The target was a DUF1488 family protein from Methylocystis heyeri.

Target sequence: MAGTLGAPGFRAFLVEIGPHAVGVVTQEDDGFRFCAFKNRFRALEDQLFDDPDAARSAALELHCSAGRELSALTSLATG

Starting nanobody, numbered sequentially along the chain: QVQLVESGGGLVQAGGSLRLSCAASGSTQIPYINGWYRQAPGKQRELVAVIIGGVITIYADSVEGRSTISSDNAKNTVYLQLSSLKPEDTAVYYCNAQIRVPGRPTEFWPYWGQGTQVTVSS

Co-folded model of the target and the binder:
Amino acid sequence: MAGTLGAPGFRAFLVEIGPHAVGVVTQEDDGFRFCAFKNRFRALEDQLFDDPDAARSAALELHCSAGRELSALTSLATG
Amino acid sequence: QVQLVESGGGLVQAGGSLRLSCAASGSTQIPYINGWYRQAPGKQRELVAVIIGGVITIYADSVEGRSTISSDNAKNTVYLQLSSLKPEDTAVYYCNAQIRVPGRPTEFWPYWGQGTQVTVSS
């Protein structure tokens, strides 16, 4: 679905978690569409967000949930 | 007024290589983020590679080790070298350039090319 115009009124935002770029959101008529840079964040691919902060929050939640799930699995394996 | 023109696509045998080029015109600013995306029939568009600030490179898992993204600021051109090509690399490849909005470090004007077809035959 290429063809989104690079017009002066449209914006894109880099989505970062700490020092790491994890994706980009590109403004469309009805929101900001997410493109993931990493497989971990592909669950968000093509989702529309109200603003870049919403996209960052969703990415952060995925990041933190994956870390918590891994820690829980490691704990079960040792305990 | 910014225009991105892709070139270098075409038909290639599996195992072969291609170099895609994306030349930008109409801007005096060098894009901060340059990327290549691809879309195969019936699939979502996906990232292939992105270069940030001309230095930081990020590759999709499917092409890591087989692709290189680079930029030539003097020519305002970004390249994607693909090697060890597979039939599943068949797609339309789109270049993307994001030019920083002055005074806004995380905000960009996005531009897209029209796409160039890469077809890998087995």
């Amino acid at each position: 679905m290429a063809g989104t115009l690079g017009a002066p009124g449209f914006r894109a935002f880099l989505v970062e978690i700490g020092p790491h770029a994890v994706g980009v959101v590109t403004q469309e008529d009805d929101g900001f569409r997410f493109c993931a840079f990493k497989n971990r964040f592909r669950a968000l691919e093509d989702q529309l967000f109200d603003d870049p902060d919403a996209a960052r929050s969703a990415a952060l939640e995925l990041h933190c949930s994956a870390g918590r799930e891994l820690s829980a699995l490691t704990s079960l394996a040792t305990g | 007024q910014v225009q991105l023109v892709e070139s270098g696509g075409g038909l290639v045998q599996a195992g072969g290589s291609l170099r895609l080029s994306c030349a930008a015109s109409g801007s005096t600013q060098i894009p901060y983020i340059n990327g290549w995306y691809r879309q195969a029939p019936g699939k979502q568009r996906e990232l292939v590679a992105v270069i940030i600030g001309g230095v930081i490179t990020i590759y999709a898992d499917s092409v890591e080790g087989r692709s290189t993204i680079s930029s030539d600021n003097a020519k305002n051109t970004v390249y994607l070298q693909l090697s060890s090509l597979k039939p599943e690399d068949t797609a339309v490849y789109y270049c993307n350039a994001q030019i920083r909005v002055p005074g806004r470090p995380t905000e960009f004007w996005p531009y897209w090319g029209q796409g160039t077809q890469v077809t890998v035959s087995s």

All structures and binding changes described here were computed, not measured.

Round 1 tested Pro110→Met in the nanobody's CDR3, and predicted binding was essentially unchanged. Proline had rested against the target's Arg11, Ala12 and Thr26. Methionine traded Arg11 for Val24 and made a backbone hydrogen bond to target Phe10. The pose shifted, bringing the binder's Trp109 and Tyr111 onto target Gly9, but these additions brought no net benefit, and the starting design remained the current lead.

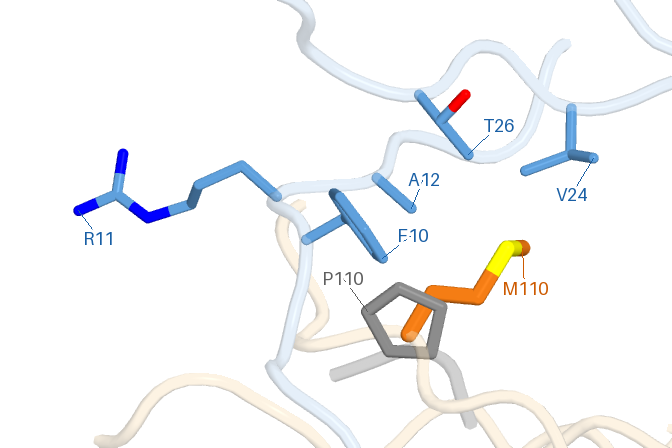
Pro110→Met near target Phe10, Ala12, Val24 and Thr26, with the old side chain gray, the new one orange and target residues blue. Each close-up shows one of several predicted models, with close polar atoms joined by dashes; the text counts only contacts that most of the models share.

Round 2 combined Ile52→Val + Glu107→Gln and gave a poorer predicted binder. Ile52 in CDR2 had only grazed target Ala21, while Glu107 in CDR3 lay against target Arg11 and Phe13 and formed a salt bridge with the arginine. Glutamine lacks the charge for that bridge, but the variant could not be placed reliably, and either mutation could have been responsible.

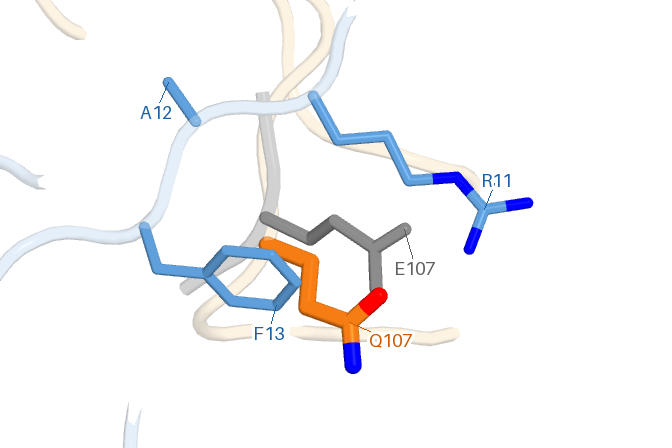
Glu107→Gln with target Arg11, Ala12 and Phe13.

In round 3, Pro110→Glu lowered predicted affinity, and no dependable pose emerged. Since methionine had been tolerated here, losing the proline ring was probably not the whole problem. A charged group may sit poorly against target Ala12 and Thr26.

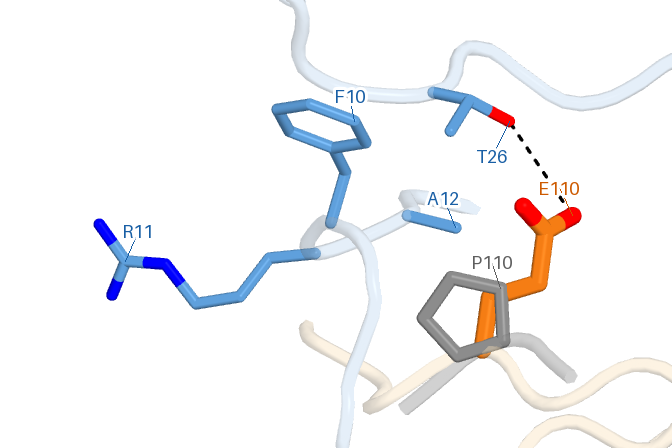
Pro110→Glu with target Phe10, Arg11, Ala12 and Thr26.

With Ile33→Leu in round 4, predicted binding was weaker. This CDR1 isoleucine had made a hydrophobic contact with target Leu14. Leucine is equally large but branches farther from the backbone, so shape may have mattered, although the pose was too uncertain to tell.

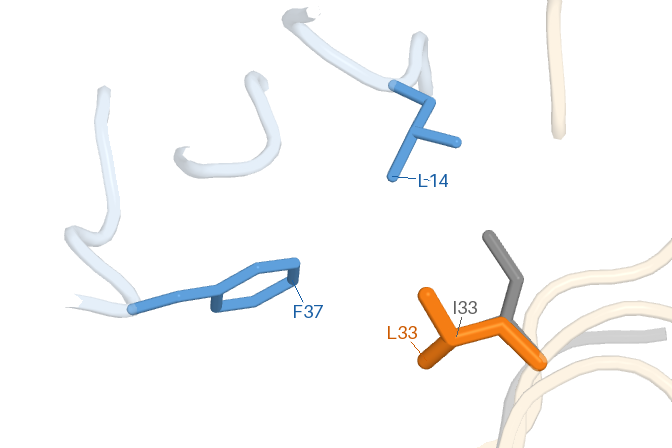
Ile33→Leu overlaid on the earlier pose, with target Leu14 and Phe37.

Glu107→His, in round 5, was predicted to be damaging and left the binding mode unresolved. Histidine offers no negative charge to target Arg11, and its rigid ring may have fitted badly beside Phe13.

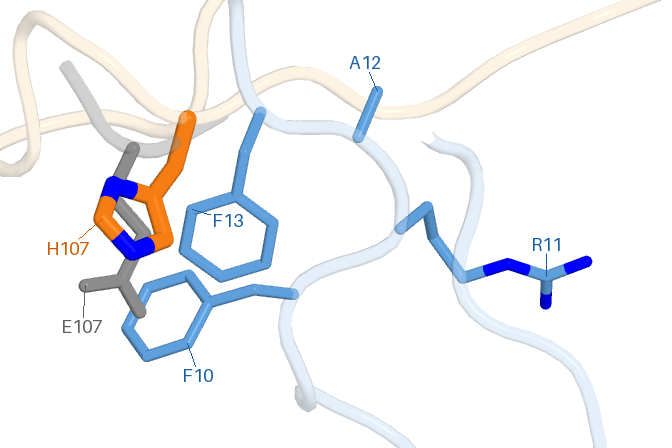
Glu107→His with target Phe10, Arg11, Ala12 and Phe13.

Round 6 introduced Tyr111→Arg, and predicted affinity fell. This CDR3 tyrosine had no consistent contact with the target, and the variant had no trustworthy pose, so the contacts did not explain the loss.

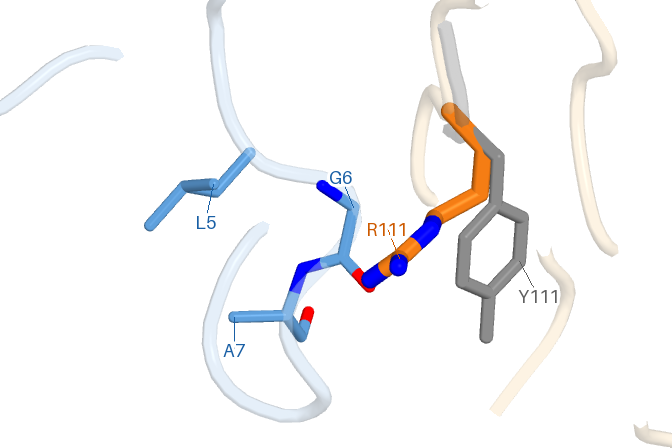
Tyr111→Arg overlaid on the earlier pose, with target Leu5, Gly6 and Ala7.

Round 7 paired Ile58→Leu + Glu107→Leu, with weaker predicted binding as the result. Ile58 in CDR2 had joined the binder's Leu47 and Val50 around target Phe37. The pair of mutations reshaped that hydrophobic cluster and removed the charge facing Arg11. No firm pose was found, and the two effects could not be separated.

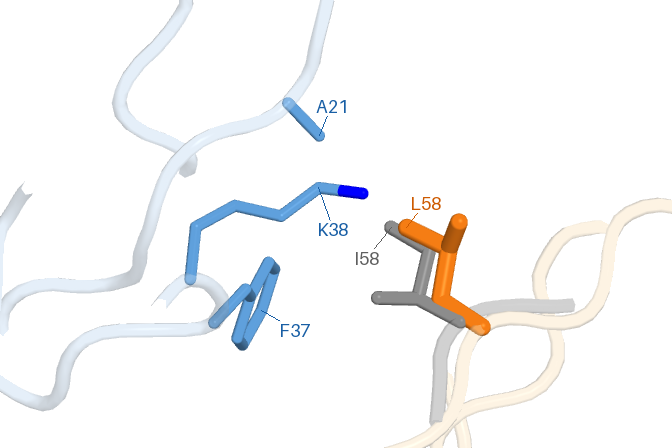
Ile58→Leu overlaid on the earlier pose, with target Ala21, Phe37 and Lys38.

Phe108→Asn + Tyr111→Phe made a poorer predicted binder in round 8, without a settled pose. Phe108 in CDR3 had leaned on target Ala12 and hydrogen-bonded to it, backbone to backbone. Small, polar asparagine would offer much less packing surface, though the loss of the Tyr111 hydroxyl could also have contributed.

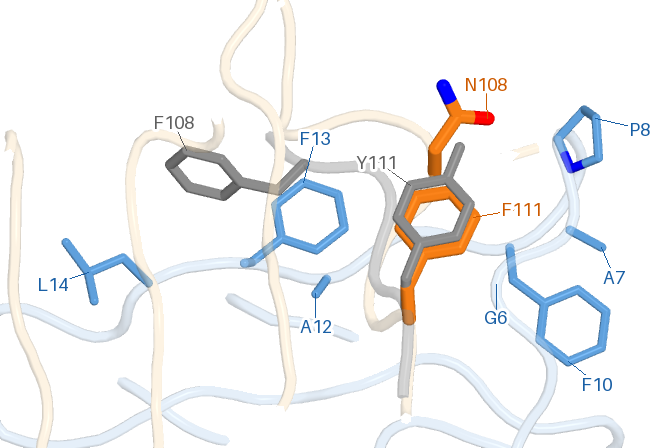
Phe108→Asn + Tyr111→Phe overlaid on the earlier pose, with target Pro8, Phe10, Ala12, Phe13 and Leu14.

In round 9, Thr106→Asp reduced predicted affinity. The CDR3 threonine had brushed target Ala12, Phe13, Leu14 and Glu16. Aspartate may have been repelled by Glu16 or been too polar for the other neighbors, but there was no reliable pose to check.

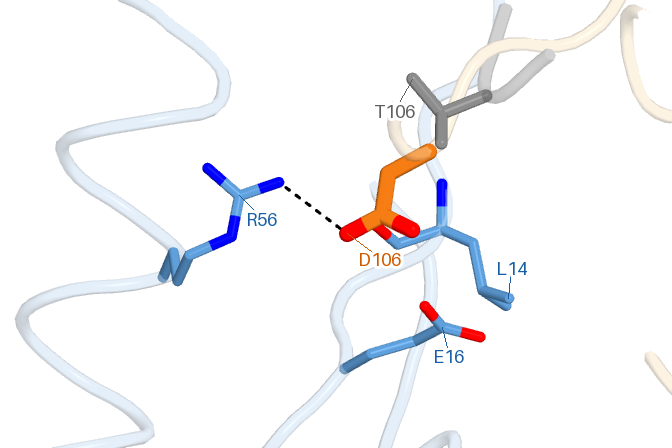
Thr106→Asp with target Leu14, Glu16 and Arg56.

Round 10 tried Glu107→Ile, which was predicted to be damaging. Isoleucine cannot form the salt bridge with target Arg11, and its branch next to the backbone may have been awkward here. The complex was too uncertain to distinguish these possibilities.

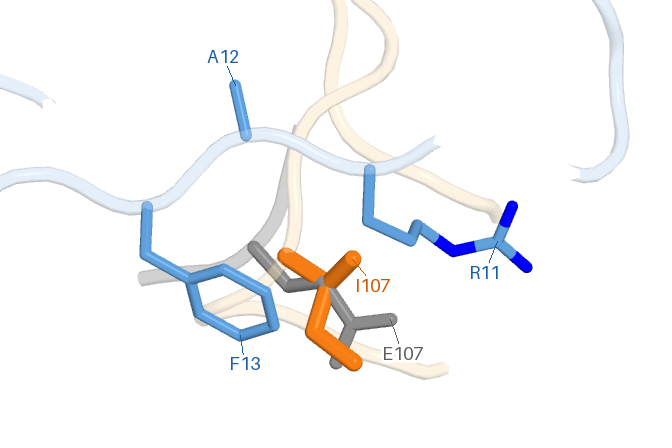
Glu107→Ile overlaid on the earlier pose, with target Arg11, Ala12 and Phe13.

Predicted binding with Val101→Gln, in round 11, was weaker. This CDR3 valine had lain against target Arg11. A longer, polar side chain may have disturbed that contact or the loop's shape, though the variant's placement was unclear.

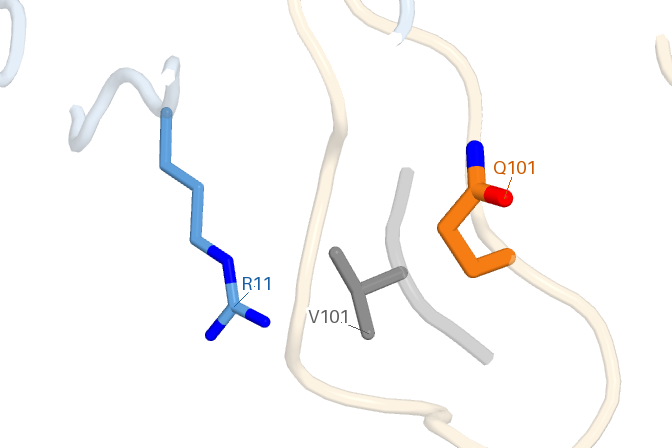
Val101→Gln with target Arg11.

Round 12 brought Thr106→Arg + Tyr111→Asn, and predicted affinity was lower. Arginine could in principle pair with target Glu16, but no convincing pose supported this. Neither original residue had made a firm contact, so the cause stayed open. The starting design was still the current lead.

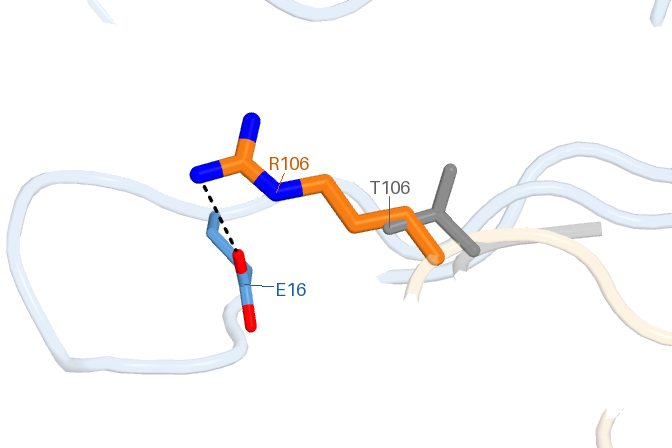
Thr106→Arg with target Glu16.

In round 13, Gln98→Leu made predicted binding much stronger. The glutamine, at the base of CDR3, had only skimmed target Ala12 and Val24, whereas leucine packed against both. These nonpolar strand residues offer an amide no side-chain hydrogen bonds, so a hydrophobic partner probably suited them better. This variant became the current lead.

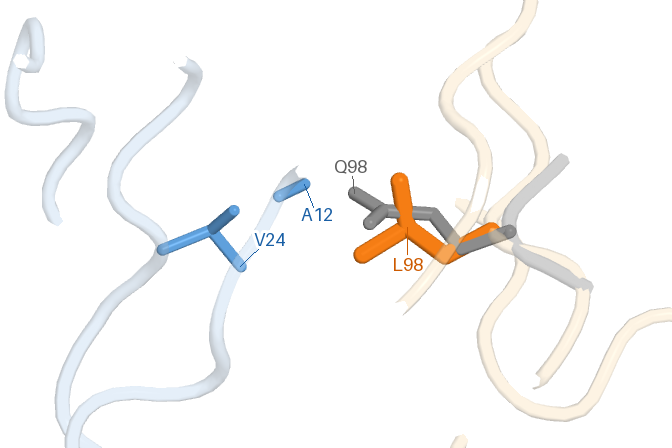
Gln98→Leu with target Ala12 and Val24.

Round 14 added Ile33→Val + Pro110→Met and produced a better predicted binder. Valine kept the contact with target Leu14. Methionine again reached target Val24 and hydrogen-bonded to the Phe10 backbone, using an amide hydrogen that proline lacks. The binder's Tyr32, Leu98 and Phe108 also closed onto Leu14, while Leu98 and Phe108 stopped packing against Ala12 and Val101 left Arg11.

The smaller valine may have made room for this regrouping. However, it was never tested alone, and methionine had been neutral on a different background, so the gain could be credited only to the pair. Both joined Leu98 in the current lead.

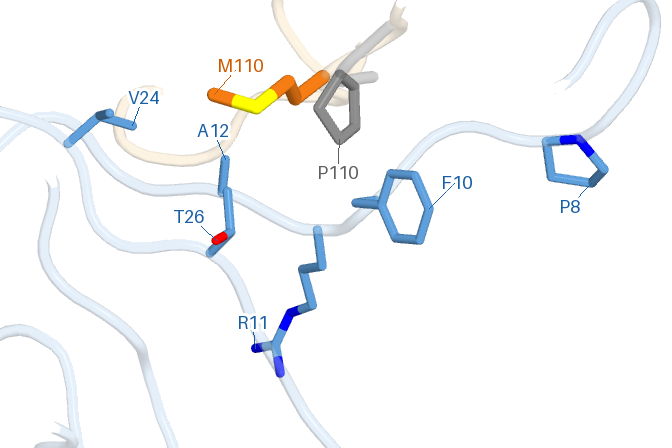
Pro110→Met with target Phe10, Arg11, Ala12, Val24 and Thr26.

Glu107→Leu, in round 15, was predicted to be tolerated, with binding about level with the current lead. Leucine gave up the salt bridge but still lay against target Arg11 and Phe13, and the binder's Gln1 lost its contact with target Gly6. The charge was thus dispensable on this background. The earlier losses at position 107 may have reflected side-chain shape, accompanying mutations or a more fragile starting interface. The lead kept Glu107.

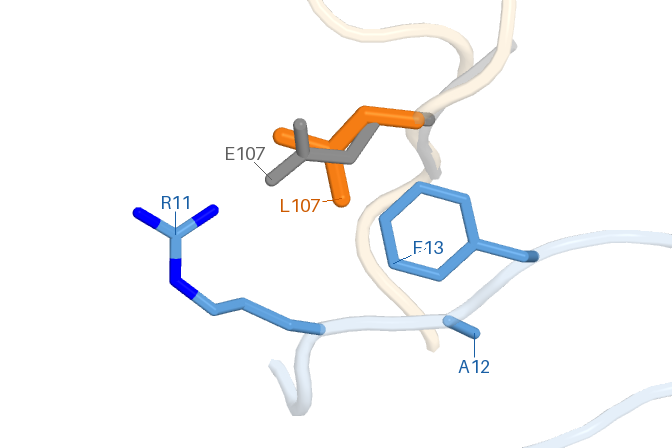
Glu107→Leu with target Arg11, Ala12 and Phe13.

Round 16 tested Ile52→Trp, and predicted affinity dropped. Isoleucine by now touched target Phe37, and tryptophan reached both that ring and Ala21. The binder's Tyr37 also gained a hydrogen bond to the target's Ala36 backbone and a contact with Glu45. However, Ile58 left Phe37, Val33 moved from Leu14 to Phe37, and Leu98 lost Leu14 too. The bulky indole seemed to add contacts at the expense of better ones, and it was not kept.

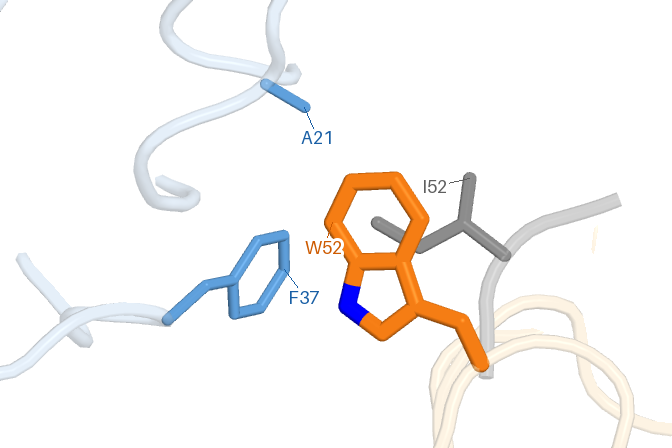
Ile52→Trp with target Ala21 and Phe37.

With Phe108→Leu in round 17, predicted binding was much weaker. Leucine preserved the backbone hydrogen bond to target Ala12 and the contact with Leu14, and even packed against Ala12, while the binder's Leu98 shifted from Leu14 to Val24. These modest changes did not fully explain so large a loss. The broad aromatic ring may have filled the space beside Leu14 in a way that leucine could not.

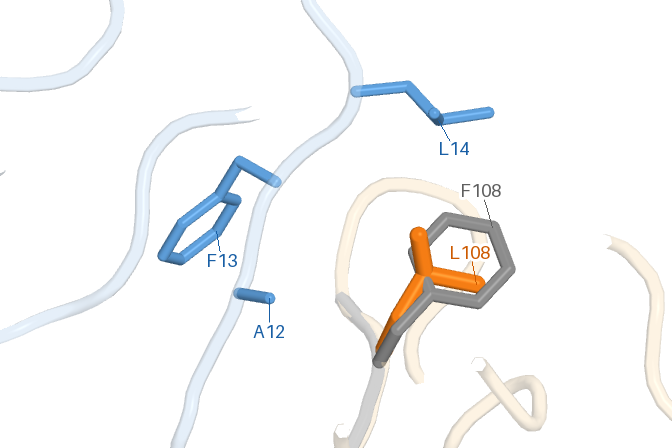
Phe108→Leu with target Ala12, Phe13 and Leu14.

Round 18 combined Arg100→Lys + Phe108→Leu, giving a far poorer predicted binder than the current lead. Neither arginine nor lysine at CDR3 position 100 engaged the target consistently. Leu108 again kept its hydrogen bond, and Leu98 again moved from target Leu14 to Val24. Because Phe108→Leu alone had caused a similarly large loss, it was the likely cause here.

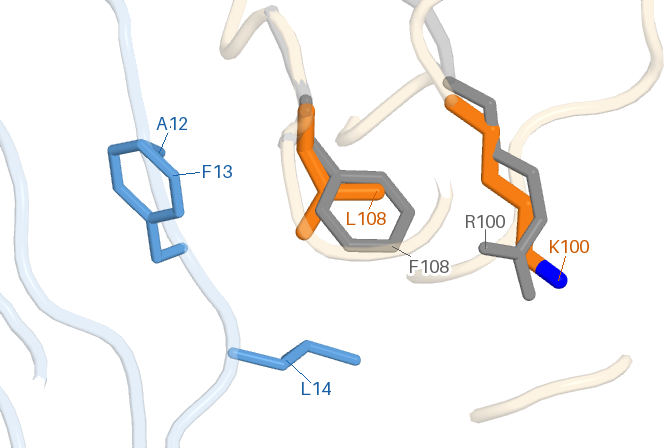
Arg100→Lys + Phe108→Leu with target Ala12, Phe13 and Leu14.

The best design was the round 14 variant, carrying Ile33→Val + Gln98→Leu + Pro110→Met. Its predicted binding was much stronger than that of the starting nanobody, though the modelled interface was only moderately certain.

Final sequence: QVQLVESGGGLVQAGGSLRLSCAASGSTQIPYVNGWYRQAPGKQRELVAVIIGGVITIYADSVEGRSTISSDNAKNTVYLQLSSLKPEDTAVYYCNALIRVPGRPTEFWMYWGQGTQVTVSS

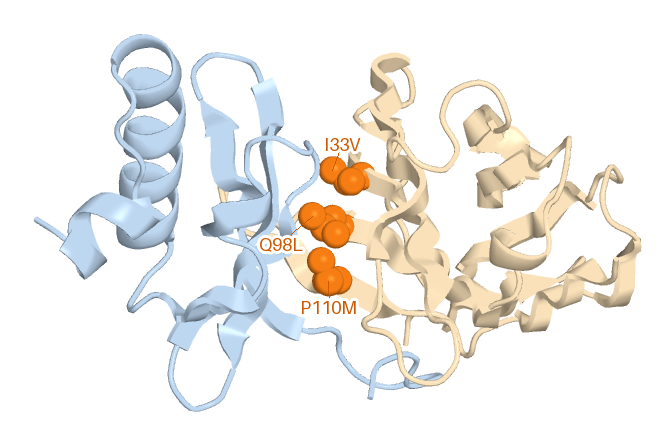
The final complex, with the target pale blue, the binder pale orange and the side chains that differ from the start as orange spheres.

The predictions favored a binder whose CDR3 ran along the target strand from Phe10 to Leu14, with backbone hydrogen bonds from positions 108 and 110 and hydrophobic side chains over the neighboring surface. Leu98 and an aromatic Phe108 mattered most clearly, gathering around target Leu14 with Tyr32 and the compact Val33. Met110 covered target Ala12, Val24 and Thr26, and Trp109 lay along Gly9 to Arg11. Position 107 accepted either glutamate or leucine against target Arg11 and Phe13 in the improved design. Target Phe37 anchored a second patch, held by the binder's aliphatic Leu47, Val50, Ile52 and Ile58.

The predictions disfavored a smaller residue at 108, tryptophan at 52 and, on the starting background, acidic residues at 106 or 110, glutamine at 101, leucine at 33, histidine or isoleucine at 107, and arginine at 111. Overall, they favored well-fitted nonpolar packing around target Ala12, Leu14 and Val24 over added charge or bulk.